# Nanobody design review: a Burkholderiales ATPase with chaperone activity

The target was an ATPase with chaperone activity from Burkholderiales, possibly a single domain of it.

Target sequence: MSDEYQIHVPPSFYALYTDARQRLTVPLAELRQRSELCEDLAQHLSERAAAQHFGTGASTGSVLADCLRGLQAGPVVTPAEAVWVVHRLAELLGWPFLEPDDGQASAGD

Starting nanobody, numbered sequentially along the chain: QVQLVESGGGLVQAEGSLRLSCLVSGDVSSYIIMGWYRQAPGKQREFVARIWNDGETYYADSVRGRFTISKDNSKKTLYLQMGSLQPEDTAVYYCRLLARRRYWGQGTQVTVSS

Predicted structure:
């Protein structure tokens, strides 16, 4: 595990594949493959999201929500991966990221 | 089990045109993106054009207005129509597919003579 520069598995992505006892739930090679796919997808989606926001005037929040719904409807990524991808693309664009399912539920203190 | 096979490359004079094809064979049930990349000798591979499964397209600035990406899902084929070719477009062109896994073709050579 000593050379992460060549694989680039972010801690936030790694966390998607740990159980309640913080043990990895998939082989490391699979984790790396999923991480690379999701990063690649976030890079491509950032292009599309920017075009949508600036071209149509849609808010950044609505654009991100649409991206999330699209990813979760398809078979390419898991639901947890879809959230990671949308968070990552927001980072790439410098946009705030709001939890789409958590916006109402997080009103409590 | 998935293979991408490019064809249509060759030698062409400057200002000429070529059409590249990429046939997707094997068991691919769905995809998100197909695209073209290129690599000139001694340079890093660079993005050329991308098409999403719903038809939306994106282009590198260096080819915008000269190249057109398209697809035919019934033939499982991706196309790149290249017009107004310049010597700087000389490269090996690679087809790419983003699905449950990432796939690359073996490339086709495009050479533009002055």
């Amino acid at each position: 595990m000593s050379d992460e520069y060549q694989i680039h598995v972010p801690p936030s992505f790694y966390a998607l594949y740990t159980d309640a006892r913080q043990r990895l739930t998939v082989p490391l090679a699979e984790l790396r493959q999923r991480s690379e796919l999701c990063e690649d997808l976030a890079q491509h989606l950032s292009e599309r999201a920017a075009a949508q926001h600036f071209g149509t005037g849609a808010s950044t929040g609505s654009v991100l929500a649409d991206c999330l719904r699209g990813l979760q409807a398809g078979p390419v990524v898991t639901p947890a991966e879809a959230v990671w991808v949308v968070h990552r693309l927001a980072e790439l664009l410098g946009w705030p990221f709001l939890e789409p399912d958590d916006g109402q539920a997080s009103a409590g203190d | 089990q998935v293979q991408l096979v490019e064809s249509g490359g060759g030698l062409v004079q400057a200002e000429g045109s070529l059409r590249l094809s990429c046939l997707v064979s094997g068991d691919v049930s769905s995809y998100i993106i197909m695209g073209w990349y290129r690599q000139a000798p001694g340079k890093q591979r660079e993005f050329v054009a991308r098409i999403w499964n719903d038809g939306e397209t994106y282009y590198a600035d260096s080819v915008r207005g000269r190249f057109t990406i398209s697809k035919d899902n019934s033939k499982k084929t991706l196309y790149l129509q290249m017009g107004s070719l310049q010597p700087e477009d000389t490269a090996v062109y690679y087809c790419r597919l983003l699905a449950r896994r990432r796939y690359w073709g073996q490339g086709t050579q495009v050479t533009v003579s002055s």

Every structure and binding outcome described here was predicted by computation, and none was measured.

## 1. Ile33Trp and Tyr58Ile

Combining Ile33Trp in CDR1 with Tyr58Ile in CDR2 gave much lower predicted affinity than the starting design, which remained the running best. Ile33 had rested against target His44, and Tyr58 against target Glu47 and Arg48. The variant could not be placed reliably on the target. A bulky indole may have crowded His44, but neither mutation was tested alone.

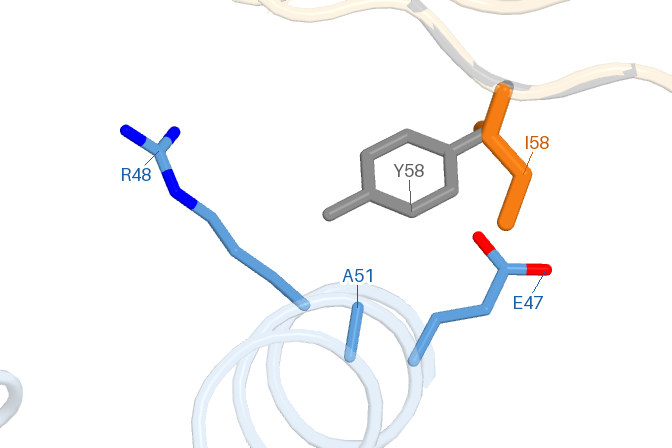
Tyr58Ile, laid onto the earlier pose, with the old side chain gray, the new one orange and target Glu47, Arg48 and Ala51 blue. Only one of the repeated predictions is pictured each time, with dashes for its possible hydrogen bonds; only those that persist from model to model count as bonds in the text.

## 2. Tyr31Phe, Ala99Ser, Arg101Gly and Arg102Thr

The variant carrying Tyr31Phe in CDR1 and Ala99Ser, Arg101Gly and Arg102Thr in CDR3 was a far poorer predicted binder and was dropped. Of the replaced residues, only Arg102 had been well engaged, lying along target Leu37 and forming salt bridges with Glu36 and Asp40. No dependable binding mode emerged to show which change mattered.

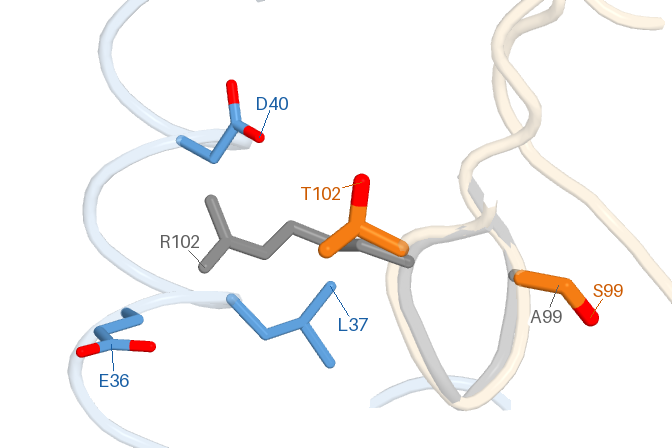
Arg102Thr and Ala99Ser, laid onto the earlier pose beside target Glu36, Leu37 and Asp40.

## 3. Trp52Tyr and Tyr58Gly

With Trp52Tyr and Tyr58Gly in CDR2, predicted affinity was much higher, and this variant became the running best. Tyr52 kept the tryptophan's packing against target Leu45 and Arg48 and added a hydrogen bond to the His44 backbone. Gly58 gave up the contacts with target Glu47 and Arg48, while the nanobody's framework reached His44 through a hydrogen bond from Tyr37 and packing from Phe47. Smaller side chains may together have let the framework settle against the target helix.

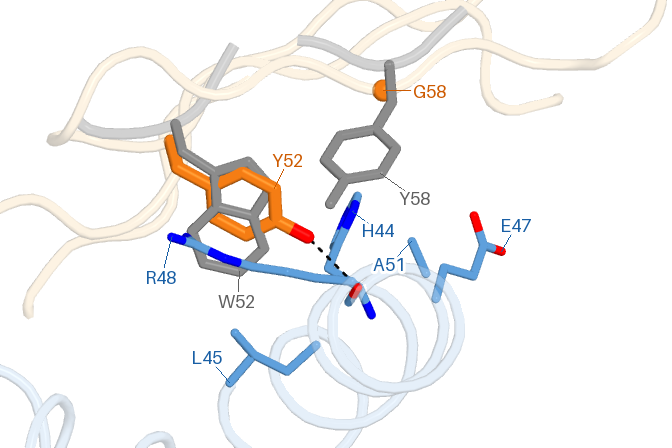
Trp52Tyr and Tyr58Gly with target His44, Leu45, Glu47 and Arg48.

## 4. Tyr52Leu, Glu56Gln, Leu98Ile and Arg100Lys

Tyr52Leu and Glu56Gln in CDR2, with Leu98Ile and Arg100Lys in CDR3, made a much poorer predicted binder that was not kept. The mutations removed the new tyrosine and the charge that paired with target Arg48. They also altered the residues that had packed against target Leu37 and Leu41 and made a backbone hydrogen bond with Arg34. The modelled complex was too uncertain to separate these effects.

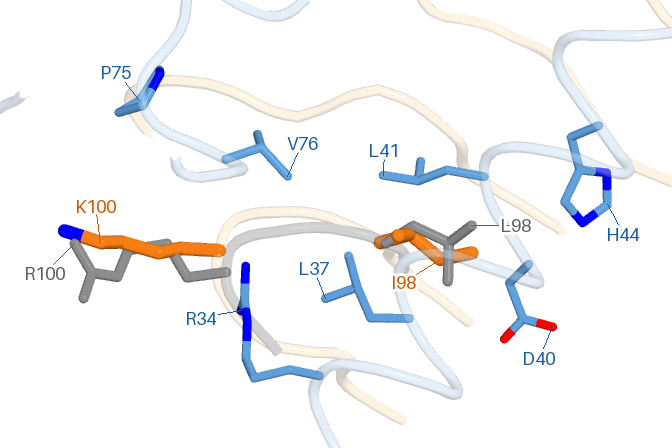
Leu98Ile and Arg100Lys with target Arg34, Leu37, Leu41 and Val76.

## 5. Tyr31Trp and Arg102Leu

Predicted affinity was far lower after Tyr31Trp and Arg102Leu, so the running best stood. Tyr31 had only grazed target Val76, and Trp31 found no consistent partner. Leu102 still lay against target Glu36 and Leu37 but could not form the arginine's salt bridges. That was the most visible loss, though it need not have been the cause.

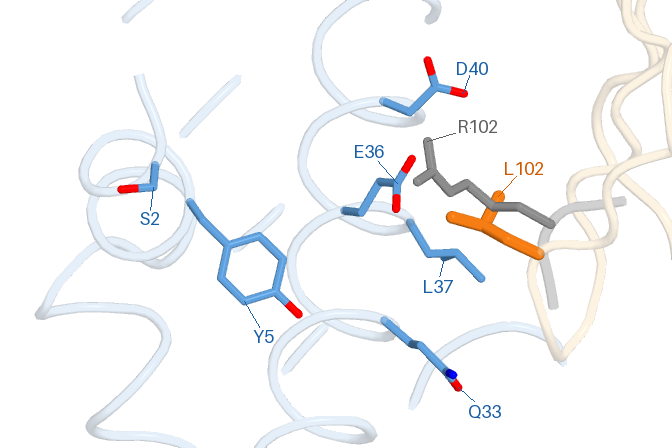
Arg102Leu with target Gln33, Glu36, Leu37 and Asp40.

## 6. Arg102Ile

Arg102Ile alone produced a better predicted binder and was carried forward. Ile102 packed only against target Leu37, giving up the salt bridges to Glu36 and Asp40. Those charge pairs were therefore dispensable here, perhaps because a branched hydrophobic side chain suited Leu37. The previous result may instead have reflected Trp31 or the different shape of leucine.

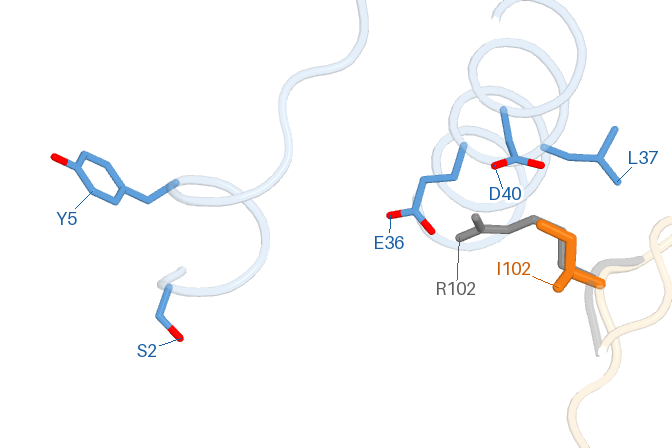
Arg102Ile with target Glu36, Leu37 and Asp40.

## 7. Leu98Trp

Leu98Trp in CDR3 left predicted affinity much lower and was set aside. Leu98 had sat against target Leu37 and Leu41, a hydrophobic pair one helical turn apart. The variant had no reliable placement, suggesting that the larger ring did not fit the interface as it was then arranged.

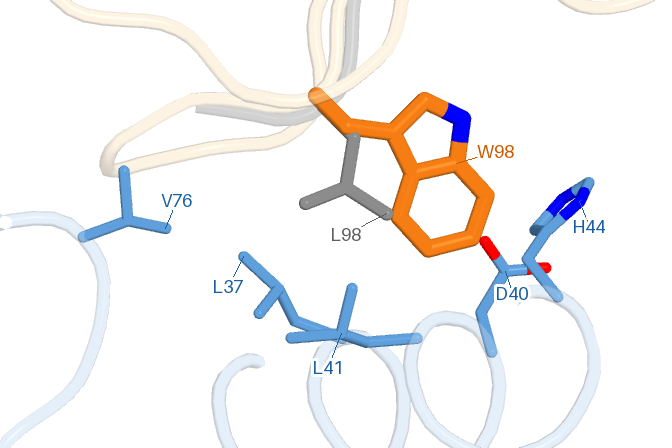
Leu98Trp, laid onto the earlier pose beside target Leu37, Asp40, Leu41 and His44.

## 8. Tyr52Ser

The Tyr52Ser variant was a far poorer predicted binder, and the tyrosine stayed. Tyr52 had lain against target Arg48 while hydrogen bonding to the His44 backbone. Serine retained a hydroxyl but yielded no convincing complex, so the ring's reach and packing surface probably mattered.

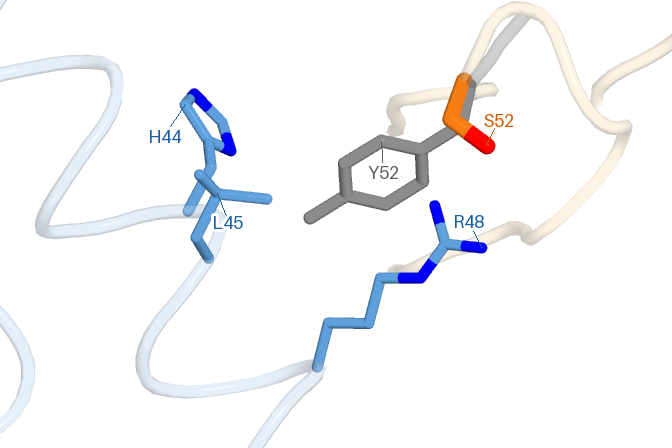
Tyr52Ser, laid onto the earlier pose beside target His44, Leu45 and Arg48.

## 9. Ile32Ala

Ile32Ala in CDR1 resulted in much lower predicted affinity and was rejected. Ile32 had covered target Leu41 and Val76, whereas Ala32 made no lasting contact and the nanobody shifted position. A methyl group was apparently too small to hold CDR1 on this hydrophobic patch.

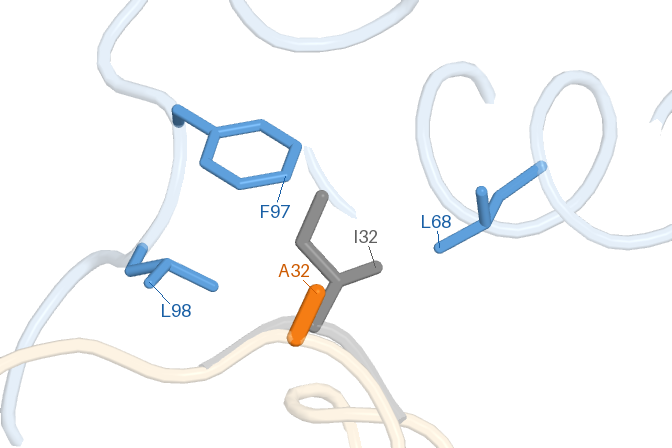
Ile32Ala, with the old binder laid onto the new pose, and target Leu68, Phe97 and Leu98.

## 10. Asn53Ser, Asp54Ser, Ala99Ser and Arg101Gly

Asn53Ser and Asp54Ser in CDR2, together with Ala99Ser and Arg101Gly in CDR3, gave a much poorer predicted binder, and none was retained. Asp54 had formed a salt bridge with target Arg48, while the other three had made little or no contact. Losing that charge or loosening CDR3 with glycine could have contributed, but no trustworthy pose was available to tell.

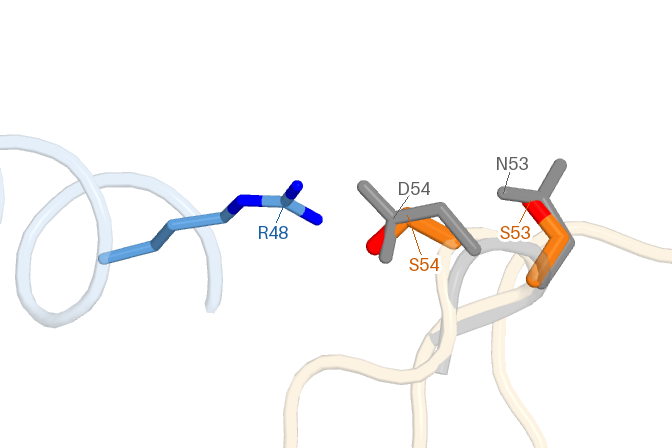
Asp54Ser and Asn53Ser, laid onto the earlier pose beside target Arg48.

## 11. Glu56Asp and Leu98Trp

When Glu56Asp accompanied Leu98Trp, predicted affinity was far lower than for the running best, which stayed in place. Glu56 had packed and paired its charge with target Arg48, which the shorter aspartate might reach less easily. The binding mode was unresolved, and Leu98Trp alone had already been enough to cause a large loss in this background.

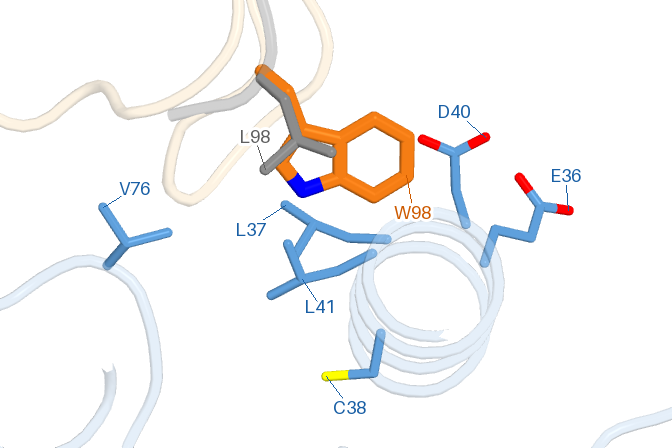
Leu98Trp, laid onto the earlier pose beside target Leu37, Asp40, Leu41 and Val76.

## 12. Arg50Ser, Thr57Ala, Leu98Trp and Ile102Arg

Arg50Ser and Thr57Ala in CDR2, with Leu98Trp and Ile102Arg in CDR3, made a better predicted binder that became the running best. The nanobody shifted on the target. Ser50 lost the arginine's salt bridge to target Glu47 but hydrogen bonded to His44 and Arg48, while Ala57 only brushed Arg48. Trp98 now packed against target Leu41 and His44 and hydrogen bonded to Asp40, with which the restored Arg102 formed a salt bridge.

Framework Tyr37 and Phe47 gained contacts with target Glu47. In exchange, Tyr52 lost its bond to the target His44 backbone, and target Arg48 lost its salt bridge with Asp54 and its packing with Glu56. Shrinking residue 50 may have allowed a pose with room for Trp98, although no variant isolated that effect.

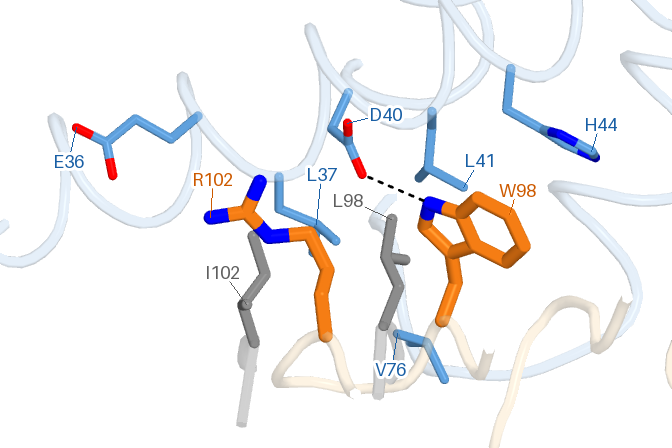
Leu98Trp and Ile102Arg with target Glu36, Leu37, Asp40, Leu41 and His44.

## 13. Gly58His

Predicted affinity was much lower with Gly58His, so glycine was kept. Both residues only skimmed target Arg48, and the local contacts explained little. The pose moved, however: the earlier contacts of Tyr52, Asp54 and Glu56 returned, while Tyr37 and Phe47 let go of target Glu47. A bulky residue at position 58 may have obstructed the framework's approach.

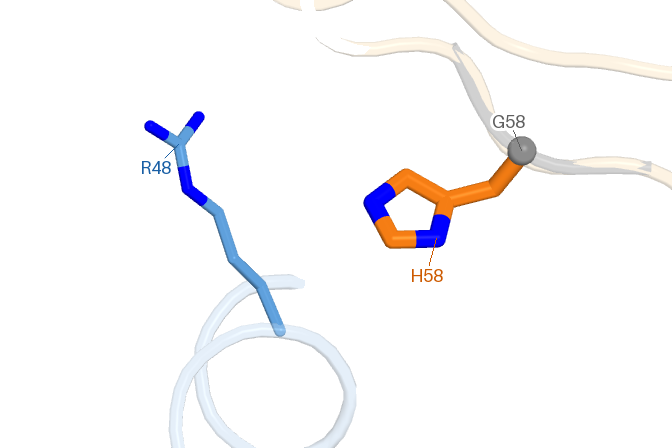
Gly58His, with the old binder laid onto the new pose, and target Arg48.

## 14. Ser50Leu and Tyr52Leu

Pairing Ser50Leu with Tyr52Leu produced a far poorer predicted binder, which was discarded. Leucine could not reproduce the side-chain hydrogen bonds from Ser50 to target His44 and Arg48, and it lacked the flat ring that Tyr52 had laid against target Leu45, Arg48 and Gly70. Either change could explain why no clear pose was found.

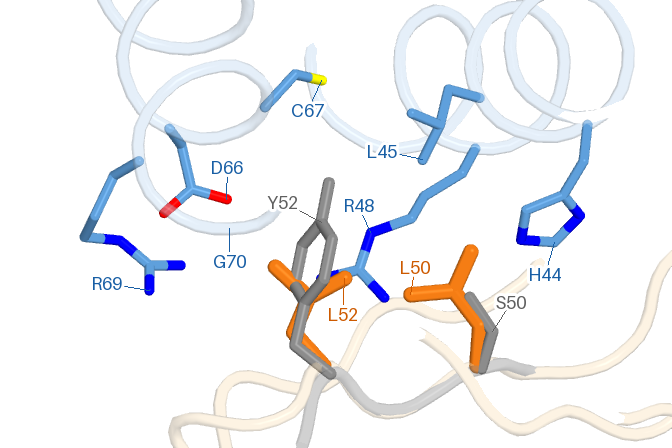
Tyr52Leu and Ser50Leu, laid onto the earlier pose beside target His44, Leu45, Arg48 and Gly70.

## 15. Ser50Arg and Tyr52Trp

Ser50Arg and Tyr52Trp, both reversions to the starting sequence, gave much lower predicted affinity and were not adopted. The nanobody moved, and salt bridges re-formed from Arg50 to target Glu47 and from Asp54 and Glu56 to target Arg48. Tyr37 and Phe47 again lost their hold on Glu47. As with Gly58His, the recovered charge pairs did not seem to make up for the framework contacts.

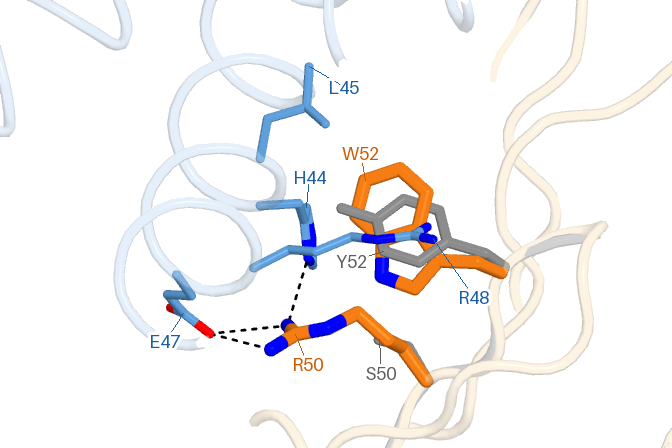
Tyr52Trp and Ser50Arg, with the old binder laid onto the new pose, and target His44, Leu45, Glu47 and Arg48.

## 16. Ile33Pro, Glu56Asp, Tyr59Ile and Arg101Asn

Spanning all three CDRs, Ile33Pro, Glu56Asp, Tyr59Ile and Arg101Asn made a much poorer predicted binder and were dropped. Ile33 had packed against target His44, and Glu56 had made a backbone hydrogen bond with target Arg48; the other two were peripheral. Proline may have distorted the backbone beside His44, but the variant had no dependable pose to confirm it.

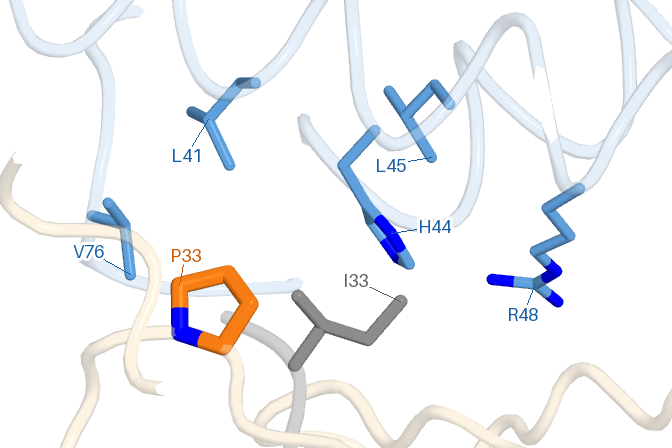
Ile33Pro with target Leu41, His44, Leu45 and Arg48.

## 17. Ser30Ala, Asp54Lys, Arg96Pro and Arg100Lys

After Ser30Ala, Asp54Lys, Arg96Pro and Arg100Lys, predicted affinity was far lower, leaving the running best unchanged. Ser30 had touched target Pro75, and Arg100 had sat near the like-charged target Arg34. Asp54Lys reversed a charge that had paired with target Arg69, and Arg96Pro removed the CDR3 residue's salt bridge to target Asp40. Both were plausible causes, though the complex could not be modelled with confidence.

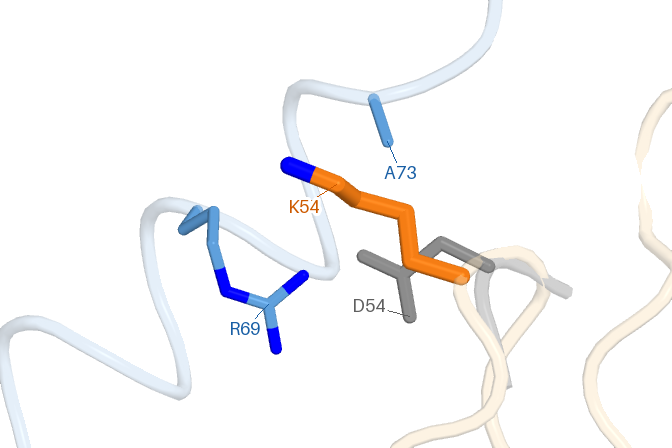
Asp54Lys, laid onto the earlier pose beside target Arg69 and Ala73.

## 18. Ser50Pro, Gly58Leu, Tyr59Ser and Arg100Lys

The variant with Ser50Pro, Gly58Leu, Tyr59Ser and Arg100Lys was a much poorer predicted binder and was not kept. Proline removed the Ser50 hydroxyl, leucine added bulk near target Arg48, and lysine preserved the positive charge that had sat beside target Arg34. No settled pose emerged, and the individual effects remained unknown.

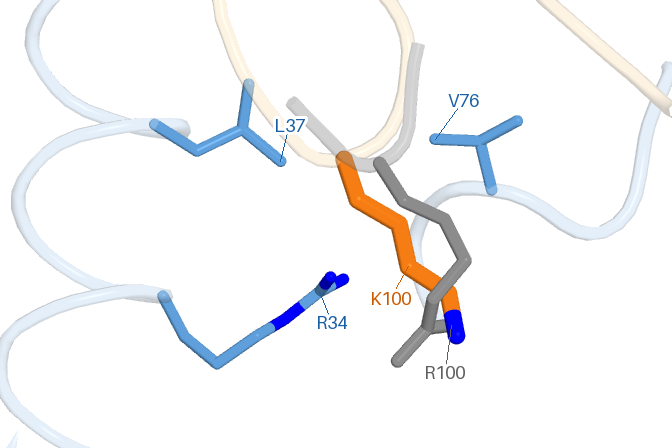
Arg100Lys, laid onto the earlier pose beside target Arg34, Leu37 and Val76.

## 19. Ser50Glu

Ser50Glu alone led to far lower predicted affinity, and serine was retained. Although glutamate could in principle pair with target Arg48, the variant had no reliable placement. The space beside target His44 and Arg48 seemed to suit a short, neutral hydrogen-bonding group better than a long, charged one.

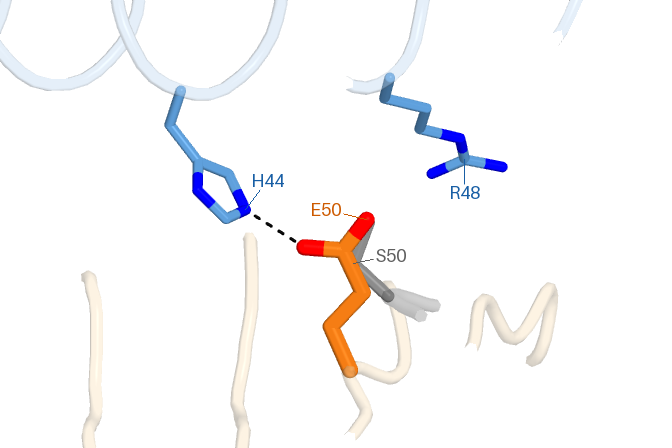
Ser50Glu with target His44 and Arg48.

## The final design and what the target favored

Variant 12 was the best overall, a far better predicted binder than the start, with a confidently modelled interface. Its net mutations were Arg50Ser, Trp52Tyr, Thr57Ala, Tyr58Gly and Leu98Trp.

Final sequence: QVQLVESGGGLVQAEGSLRLSCLVSGDVSSYIIMGWYRQAPGKQREFVASIYNDGEAGYADSVRGRFTISKDNSKKTLYLQMGSLQPEDTAVYYCRLWARRRYWGQGTQVTVSS

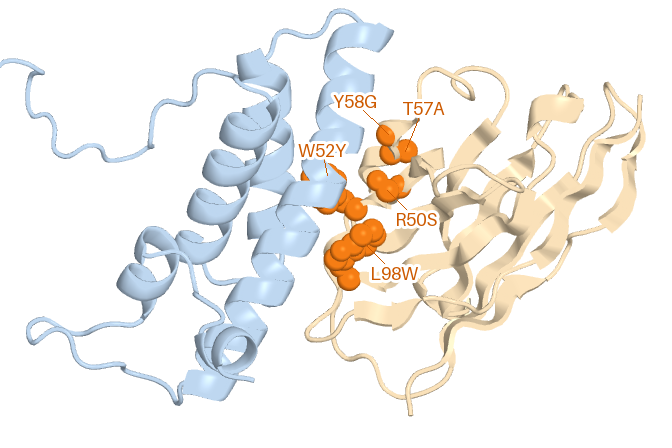
The final complex, with the target pale blue, the binder pale orange and side chains that differ from the start as orange spheres.

The predictions favored a nanobody centered on target His44, Glu47 and Arg48, with framework Tyr37 and Phe47 and CDR1 Ile33 against that helix. This fit went with a small polar residue at binder position 50, tyrosine at 52 and glycine at 58. Position 32 favored a sizeable hydrophobic side chain against target Leu41, Leu71 and Val76.

Around this core, binder Arg96, Trp98 and Arg102 converged on target Asp40, and binder Asp54 paired with target Arg69. Two of these choices depended on context: tryptophan at 98 was accepted only alongside the other mutations of variant 12, and isoleucine had outperformed arginine at 102 in the earlier pose.

The predictions argued against trimming Ile32 or Tyr52 to small residues, placing a long or charged side chain at 50, adding bulk at 58, or regaining CDR2 salt bridges at the expense of framework packing. Prolines at the interface also fared poorly, although they were tried only in combinations.